# Antibody Fv mutations against a Bacillus DUF3221 domain-containing protein

The target is a DUF3221 domain-containing protein from Bacillus: MLLSGCGYKEGDTFIVKENITGGKSIEAYQEAVEEANKDGTLDVGGDIQSVFKGDKVMFLEENKDKGFVLVQYLDGAYEDEQVWIPEEVFKYAVEK

Starting Fv, with each chain numbered sequentially: VH: QVQLVQSGAEMKKPGSSVKVSCKASGGNFSLHATDWVRQAPGQGLEWMGGILPISGNTKYAEKFQGRLTITADRATNTAYMELSSLRFEDTAIYYCARDNHLGVIIDVFDYWGQGTLVTVSS VL: DIVMTQSPLSLPVTPGEPASISCRSNQSSLKSDGNYDLNWYLQRPGQSPQVLIYFLSRRFPGVPDRFSGSGSGTDFTLKISRVEAEDVGVYYCMQALKRSVTFGPGTKVDIK

Here is the predicted structure of the unmutated complex.
Amino acid sequence: MLLSGCGYKEGDTFIVKENITGGKSIEAYQEAVEEANKDGTLDVGGDIQSVFKGDKVMFLEENKDKGFVLVQYLDGAYEDEQVWIPEEVFKYAVEK
Amino acid sequence: QVQLVQSGAEMKKPGSSVKVSCKASGGNFSLHATDWVRQAPGQGLEWMGGILPISGNTKYAEKFQGRLTITADRATNTAYMELSSLRFEDTAIYYCARDNHLGVIIDVFDYWGQGTLVTVSS
Amino acid sequence: DIVMTQSPLSLPVTPGEPASISCRSNQSSLKSDGNYDLNWYLQRPGQSPQVLIYFLSRRFPGVPDRFSGSGSGTDFTLKISRVEAEDVGVYYCMQALKRSVTFGPGTKVDIK
């Protein structure tokens, strides 16, 4: 298993310390946030999911060109689902 | 721990403007939206608008469009609201509040400032 | 425009007894995941508001489990299973839909 450019490796687990959101795809996330910036509050659901404080997640991979990380829920209502989260947001929101 | 500290009470005349500050500490000011909510004496809560500092994106309640400006200074972790053309009915306690999601606007307000009384009188 | 109502507007309570506060909206706030962006805040006398419940039923960390939120469609409820003296204050529901953030008028909870 190789380290990613962000210093995480596949299988690293984290506890979320701040509420964040992720998308089922990077494109879905970017589109939803762009619309929310025009039309108001981000609509959670469908392709957009909350990752709540206290959730446990596993790092899977990084898209370095777009600045996103892919994680998998390890517990909670969305256990085993995967979402893309902006790296800047993820690194601030989690702890090992 | 997260703390929001607001500027002190203001006495203003009708037709003037007021600028209220909200300094954040603990947590990430740039990644959390800061919203403004007011409460007139004996009345309920009224949302005014907010800003996400990292993007500079703002939104305003329609009622305040044209006379409310919300800004953020990321260097000092401080959000501001400025309300112009003040009227007697603008007398209220003005609160800042932090959105509890990082990097997006969800409108769940987890931490609140202590409030700033603005009194508009002749 | 979203209009939020609350019932009752004044709720005298006896410590140790349950209490229930209703909140109604003129528009459904159902999200695509089947949940609601419906929040409850408590403002104790002389204090700033504090969040109790968000996303309909999710308790904010540190909020006692005697508080619970539920509802569907346009009708929402905050329940306190056993009222305590510290629970006095004004309870506001709040709904965010697109560019509109609206608080209910508040329910004042007082000890009888």

All structures and binding effects described here are computed predictions, and none has been measured.

1. Heavy-chain Gly103→Phe is predicted to bind far worse than the parent sequence (the best design so far, here the starting Fv). Gly103 sits in CDR-H3 without a steady target contact, and with Phe the complex cannot be placed reliably. The loop may need glycine's small size or backbone freedom.

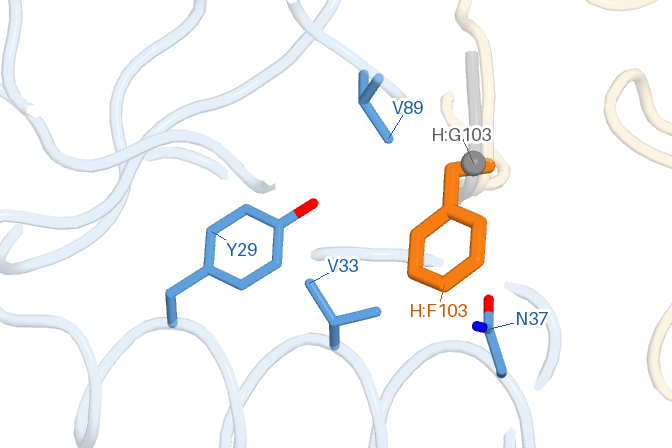
Heavy-chain Gly103→Phe, with the old residue in gray, the new one in orange, and target Tyr29, Val33, Asn37 and Val89 in blue. The close-ups each come from a single predicted structure, whose polar contacts are dashed; the text follows the consensus of the predictions, so the two can differ.

2. Per the model, heavy-chain His101→Thr probably enhances recognition of the target. This CDR-H3 residue still rests against target Asn19 and Ile20 but gives up its hydrogen bond to target Ser50. Meanwhile, heavy-chain His32 gains a hydrogen bond to target Glu18, and heavy-chain Ile105 reaches target Gly40. The smaller side chain may let the surrounding loops settle better. Thr101 is carried forward.

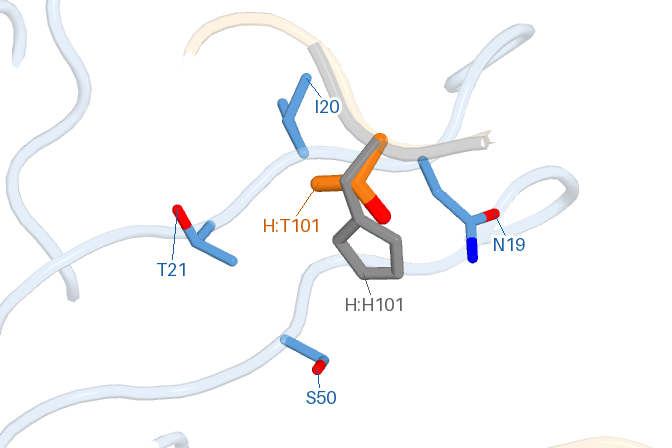
Heavy-chain His101→Thr beside target Asn19, Ile20, Thr21 and Ser50.

3. Against the updated parent sequence, heavy-chain Gly103→Phe likely loses heavily on predicted binding. Gly103 now grazes target Val89, while the Phe candidate again has no dependable pose. The same result with either His or Thr at heavy-chain 101 suggests that the difficulty lies with Phe103 itself.

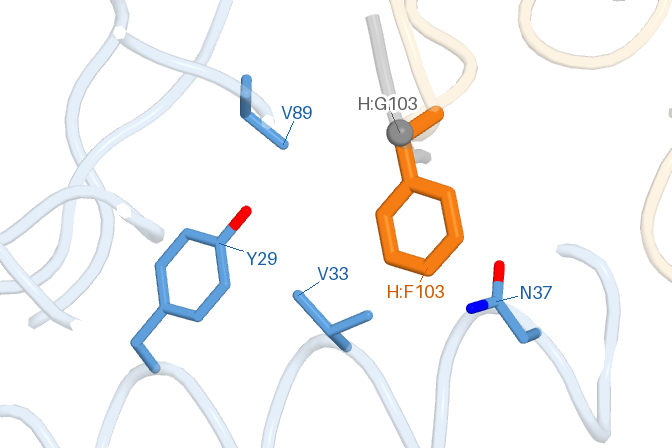
Heavy-chain Gly103→Phe with target Tyr29, Val33, Asn37 and Val89.

4. Introducing light-chain Lys31→Arg is expected to lower binding sharply. In CDR-L1, Lys lies against target Asp43, whereas Arg contacts target Val44 and hydrogen-bonds to target Ser50. Light-chain Asp33 gains a backbone hydrogen bond with target Val44, but heavy-chain His32 and Lys59 lose their bonds to target Glu18 and Thr41, respectively. Heavy-chain Asp110 also approaches the like-charged target Glu18. Although the positive charge is conserved, the broader guanidinium group appears to unsettle the wider interface.

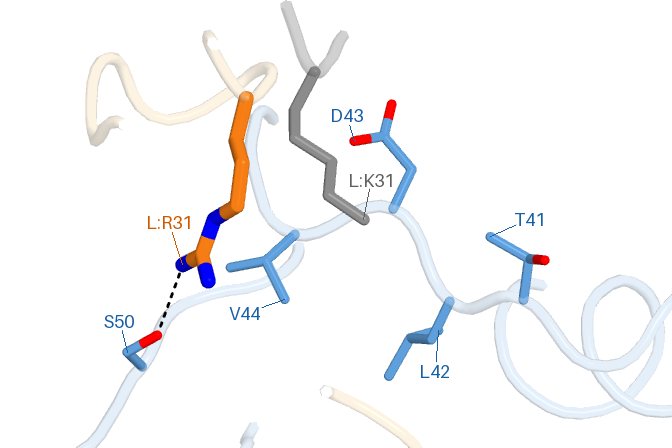
Light-chain Lys31→Arg with target Thr41, Leu42, Asp43, Val44 and Ser50.

5. Heavy-chain Ser55→Phe, compared with the parent sequence, is predicted to be far worse. Ser55 in CDR-H2 has no lasting contact with the target, and the candidate yields no trustworthy pose. A small polar group becomes a large hydrophobic one, but the contacts do not explain the loss.

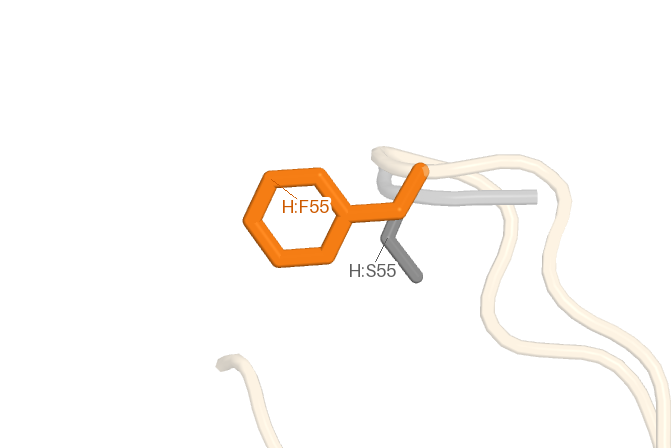
Heavy-chain Ser55→Phe laid onto the parent's pose, with no target residue near enough to draw.

6. Per the model, light-chain Tyr54→Trp probably impairs recognition severely. The framework Tyr packs against target Phe52, while Trp meets target Asn19 instead. Heavy-chain Thr101 loses its own contact with that Asn, and heavy-chain His32 loses its hydrogen bond to target Glu18. The larger indole seems to give up an aromatic pairing and intrude where CDR-H3 sits.

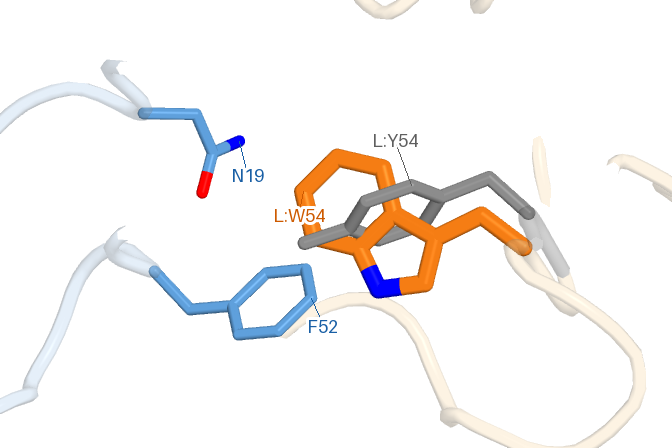
Light-chain Tyr54→Trp beside target Asn19 and Phe52.

7. Against the parent sequence, heavy-chain Gly56→Asp/light-chain Lys31→Arg likely loses by a wide margin on computed binding. Neither Gly nor Asp at this CDR-H2 position holds a target contact. Light-chain residue 31 trades packing against target Asp43 for a hydrogen bond to the backbone of target Leu42. Heavy-chain His32 loses its bond to target Glu18, and heavy-chain Ile105 leaves target Thr41. Given candidate 4, Arg could account for the loss, and the effect of Asp is unresolved.

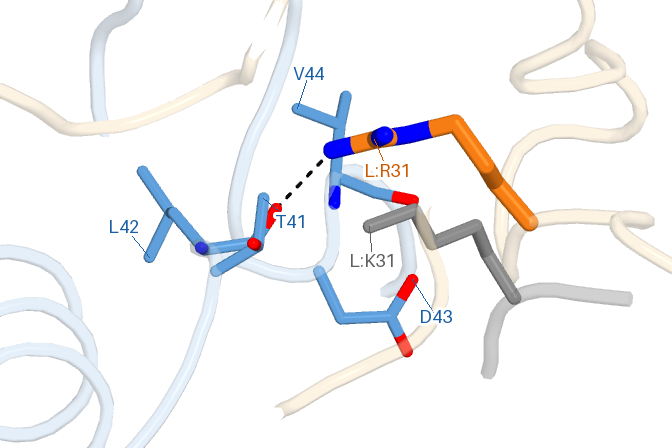
Light-chain Lys31→Arg with target Thr41, Leu42, Asp43 and Val44.

8. Introducing heavy-chain Asn57→Ile/Val104→Pro is predicted to lower binding greatly. In CDR-H2, Ile touches target Ala36 and Asn37 but cannot make the side-chain hydrogen bond that Asn offers the latter. In CDR-H3, Val packs against target Leu42, whereas Pro only brushes target Tyr29, Val33 and Ala36. The pose shifts, bringing new hydrogen bonds to target Thr21 and Tyr78 but breaking those of heavy-chain His32 and Lys59. Either mutation, or both, could be responsible.

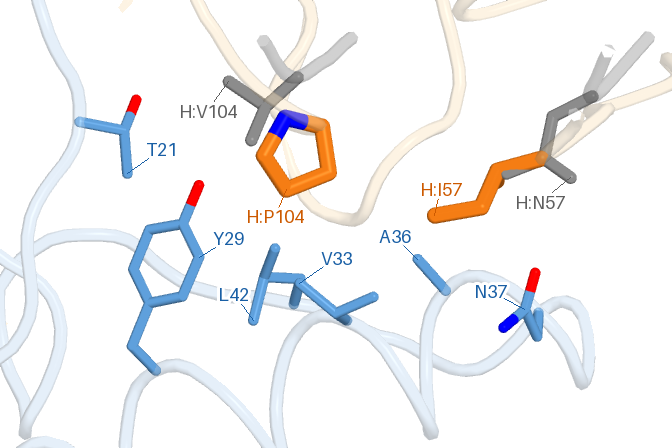
Heavy-chain Asn57→Ile/Val104→Pro with target Thr21, Tyr29, Val33, Ala36, Asn37 and Leu42.

9. For heavy-chain Ser55→Phe/light-chain Lys31→Arg versus the parent sequence, the prediction is far worse. In the parent, Ser55 has no regular target partner and Lys31 touches target Asp43. The candidate's pose is too uncertain to assign new contacts. Each mutation is unfavorable alone, and pairing them brings no rescue.

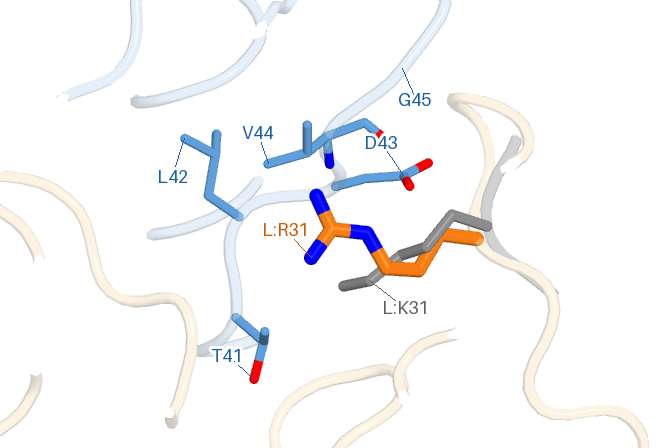
Light-chain Lys31→Arg laid onto the parent's pose, with target Thr41 through Gly45.

10. Per the model, heavy-chain Leu102→Phe probably weakens recognition a great deal. This CDR-H3 Leu nestles among target Glu18, Ile20, Val89, Tyr92 and Ala93, and shares a backbone hydrogen bond with target Asn19. With Phe, no reliable arrangement emerges. A rigid ring may suit this mostly hydrophobic pocket less well than a branched aliphatic chain.

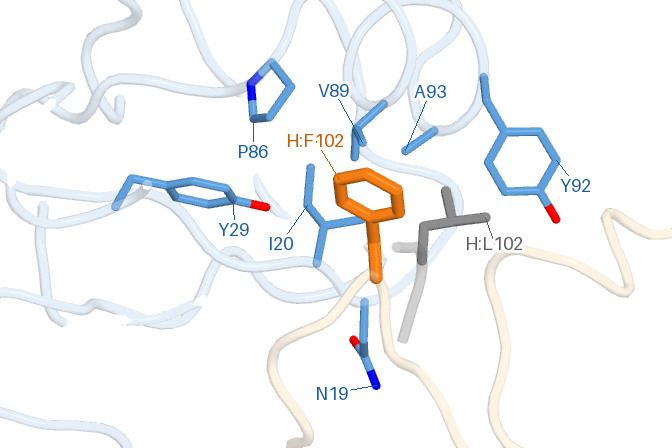
Heavy-chain Leu102→Phe with target Asn19, Ile20, Tyr29, Pro86, Val89, Tyr92 and Ala93.

11. Against the parent sequence, heavy-chain Asn100→Ile/light-chain Arg99→Lys likely wins on predicted binding. In CDR-H3, Ile keeps the contact with target Asn19. In CDR-L3, Lys still lies against target Asp39, though without Arg's backbone hydrogen bond. Light-chain Ser32 gains a hydrogen bond to the backbone of target Gly46, while heavy-chain Lys59 leaves target Gly40. Ile may be easier to bury than polar Asn, but neither mutation is tested alone. Both are carried forward.

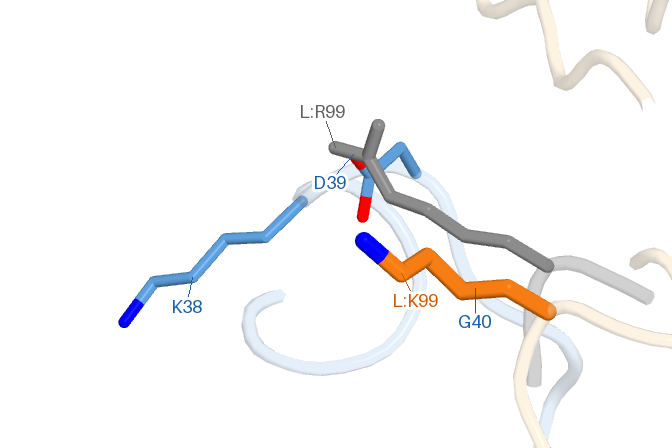
Light-chain Arg99→Lys beside target Lys38, Asp39 and Gly40.

12. Introducing heavy-chain Ile105→Leu/light-chain Arg58→Phe is expected to reduce binding steeply. In the parent, Ile105 of CDR-H3 touches target Thr41 and pairs its backbone with target Leu42, while Arg58 of CDR-L2 rests on target Phe52. The candidate cannot be positioned with confidence. Moving an aliphatic branch or removing a charge could each matter, and their effects cannot be separated here.

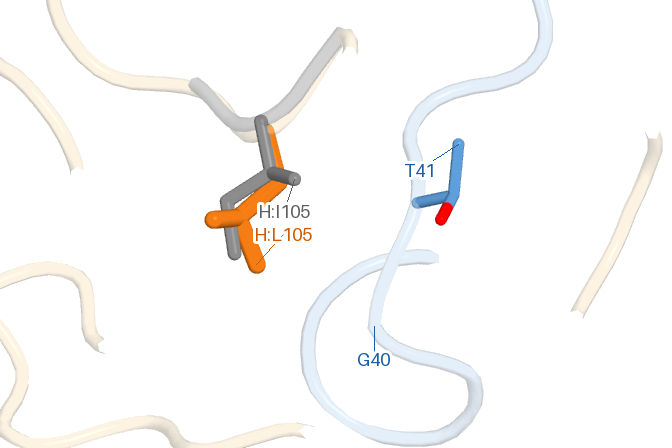
Heavy-chain Ile105→Leu beside target Gly40 and Thr41.

13. Light-chain Phe60→Gln is predicted to bind better than the parent sequence. Neither residue at this CDR-L2 position touches the target consistently, and light-chain Ser32 loses its hydrogen bond to target Gly46. The contacts do not explain the gain, which may be an indirect effect of the more polar side chain. Gln60 is carried forward.

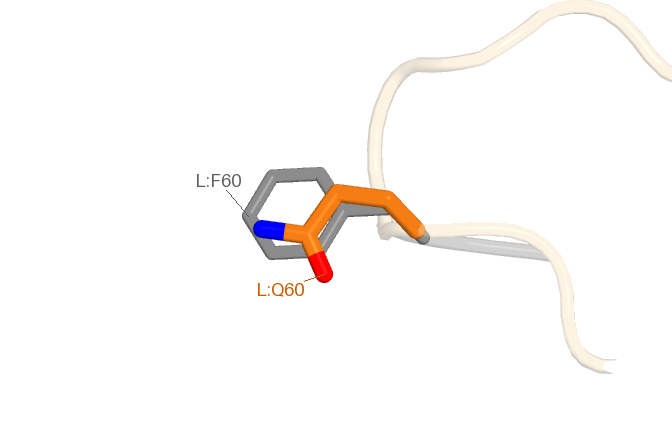
Light-chain Phe60→Gln, with no target residue near enough to draw.

14. Per the model, heavy-chain Leu102→Tyr probably impairs recognition severely. Leu occupies the pocket around target Ile20, Val89 and Ala93, whereas the Tyr candidate has no well-defined pose. Tyr plausibly shares the shape problem of Phe and adds a hydroxyl that is costly to bury without a partner.

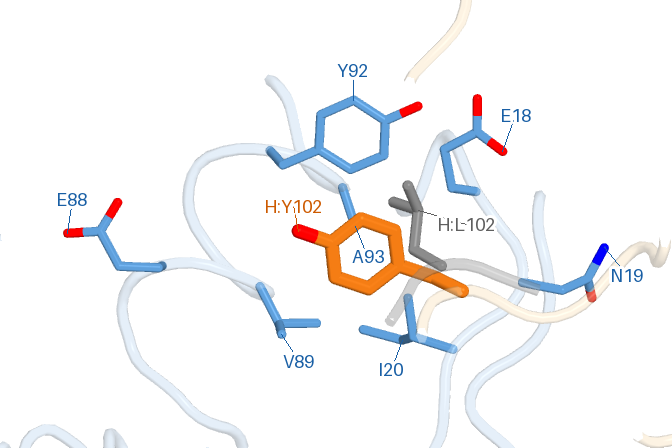
Heavy-chain Leu102→Tyr with target Glu18, Asn19, Ile20, Glu88, Val89, Tyr92 and Ala93.

15. Against the current parent sequence, heavy-chain Leu102→Phe likely loses heavily on modelled binding. This time Phe can be placed, and it keeps Leu's packing partners and the backbone bond to target Asn19. However, heavy-chain Thr101 loses contact with that Asn, and light-chain Ser32 with target Gly45. The ring may fit only at the expense of packing elsewhere.

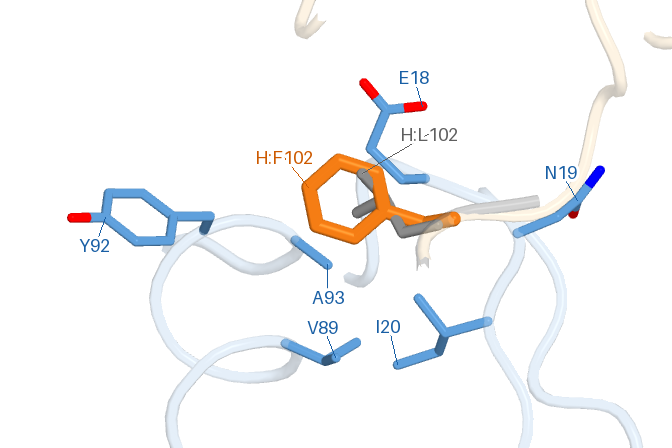
Heavy-chain Leu102→Phe among target Glu18, Asn19, Ile20, Val89, Tyr92 and Ala93.

16. Introducing light-chain Arg58→Asp is predicted to lower binding greatly. Both residues touch target Phe52, but an aromatic face generally favors a cation over a carboxylate, which may explain part of the loss. Packing also disappears between heavy-chain Thr101 and target Asn19, heavy-chain Ile105 and target Thr41, and light-chain Ser32 and target Gly45.

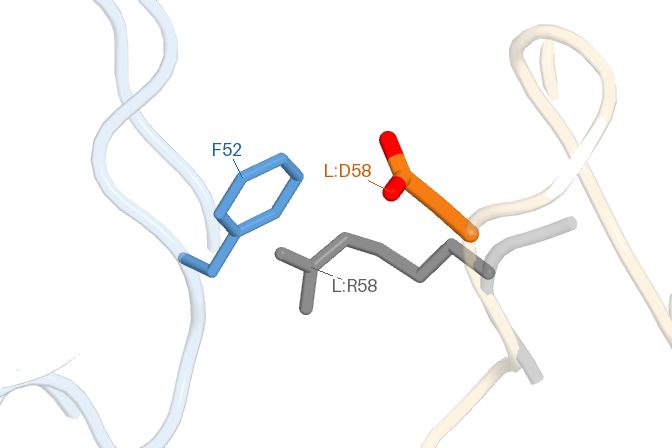
Light-chain Arg58→Asp beside target Phe52.

17. For heavy-chain Leu102→Ile versus the parent sequence, the prediction is worse, though by less than for the aromatic replacements. Ile retains the same pocket partners and the backbone bond to target Asn19, so the contacts alone give no reason. Since the two residues are isomers, branching closer to the backbone presumably makes a poorer fit.

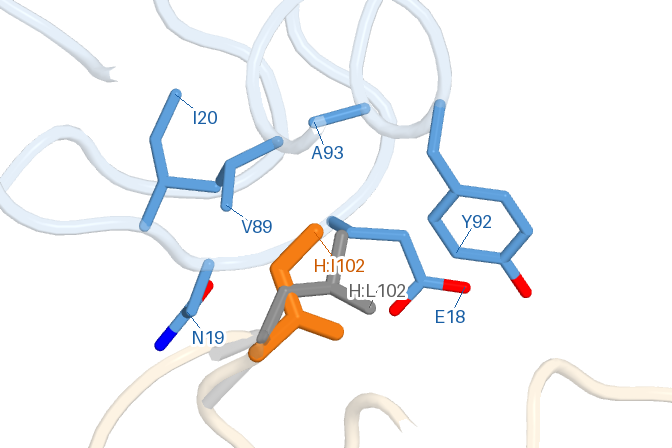
Heavy-chain Leu102→Ile among target Glu18, Asn19, Ile20, Val89, Tyr92 and Ala93.

The best design overall is candidate 13, which combines heavy-chain Asn100→Ile/His101→Thr with light-chain Phe60→Gln/Arg99→Lys. It is predicted to bind far better than the starting Fv, and its interface is modelled with confidence.

Final Fv: VH: QVQLVQSGAEMKKPGSSVKVSCKASGGNFSLHATDWVRQAPGQGLEWMGGILPISGNTKYAEKFQGRLTITADRATNTAYMELSSLRFEDTAIYYCARDITLGVIIDVFDYWGQGTLVTVSS VL: DIVMTQSPLSLPVTPGEPASISCRSNQSSLKSDGNYDLNWYLQRPGQSPQVLIYFLSRRQPGVPDRFSGSGSGTDFTLKISRVEAEDVGVYYCMQALKKSVTFGPGTKVDIK

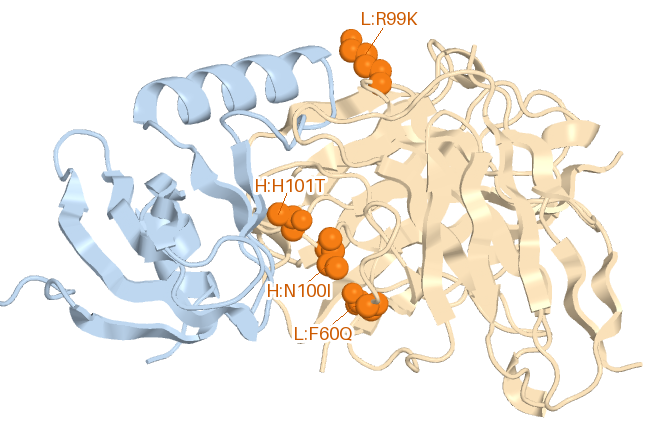
The final complex, with the target in pale blue, the Fv in pale orange and side chains that differ from the start as orange spheres.

The predictions favor an interface built around a largely aliphatic CDR-H3. Heavy-chain 102 prefers Leu in the pocket lined by target Ile20, Val89, Tyr92 and Ala93, and heavy-chain 101 prefers Thr to His against target Asn19 and Ile20. Heavy-chain Val104, Ile105 and Ile106 hold the target's Thr41–Leu42 segment through packing and backbone pairing. Around this core, heavy-chain His32 hydrogen-bonds to target Glu18, heavy-chain Asn57 to target Asn37, and heavy-chain Lys59 and Asp107 to target Thr41.

On the light chain, the favored residues are Tyr54, Phe55 and Arg58 around target Phe52, Lys31 beside the target's Asp43–Val44 segment, and polar Gln60 outside the contact surface. Heavy-chain Ile100 and light-chain Lys99 are supported only as a pair.

The predictions disfavor Phe, Tyr or Ile at heavy-chain 102, Phe in place of heavy-chain Ser55 or Gly103, and light-chain Arg31, Trp54 or Asp58. Every candidate that adds or enlarges an aromatic ring fares far worse, so this target appears to reward closely fitting side chains over added bulk.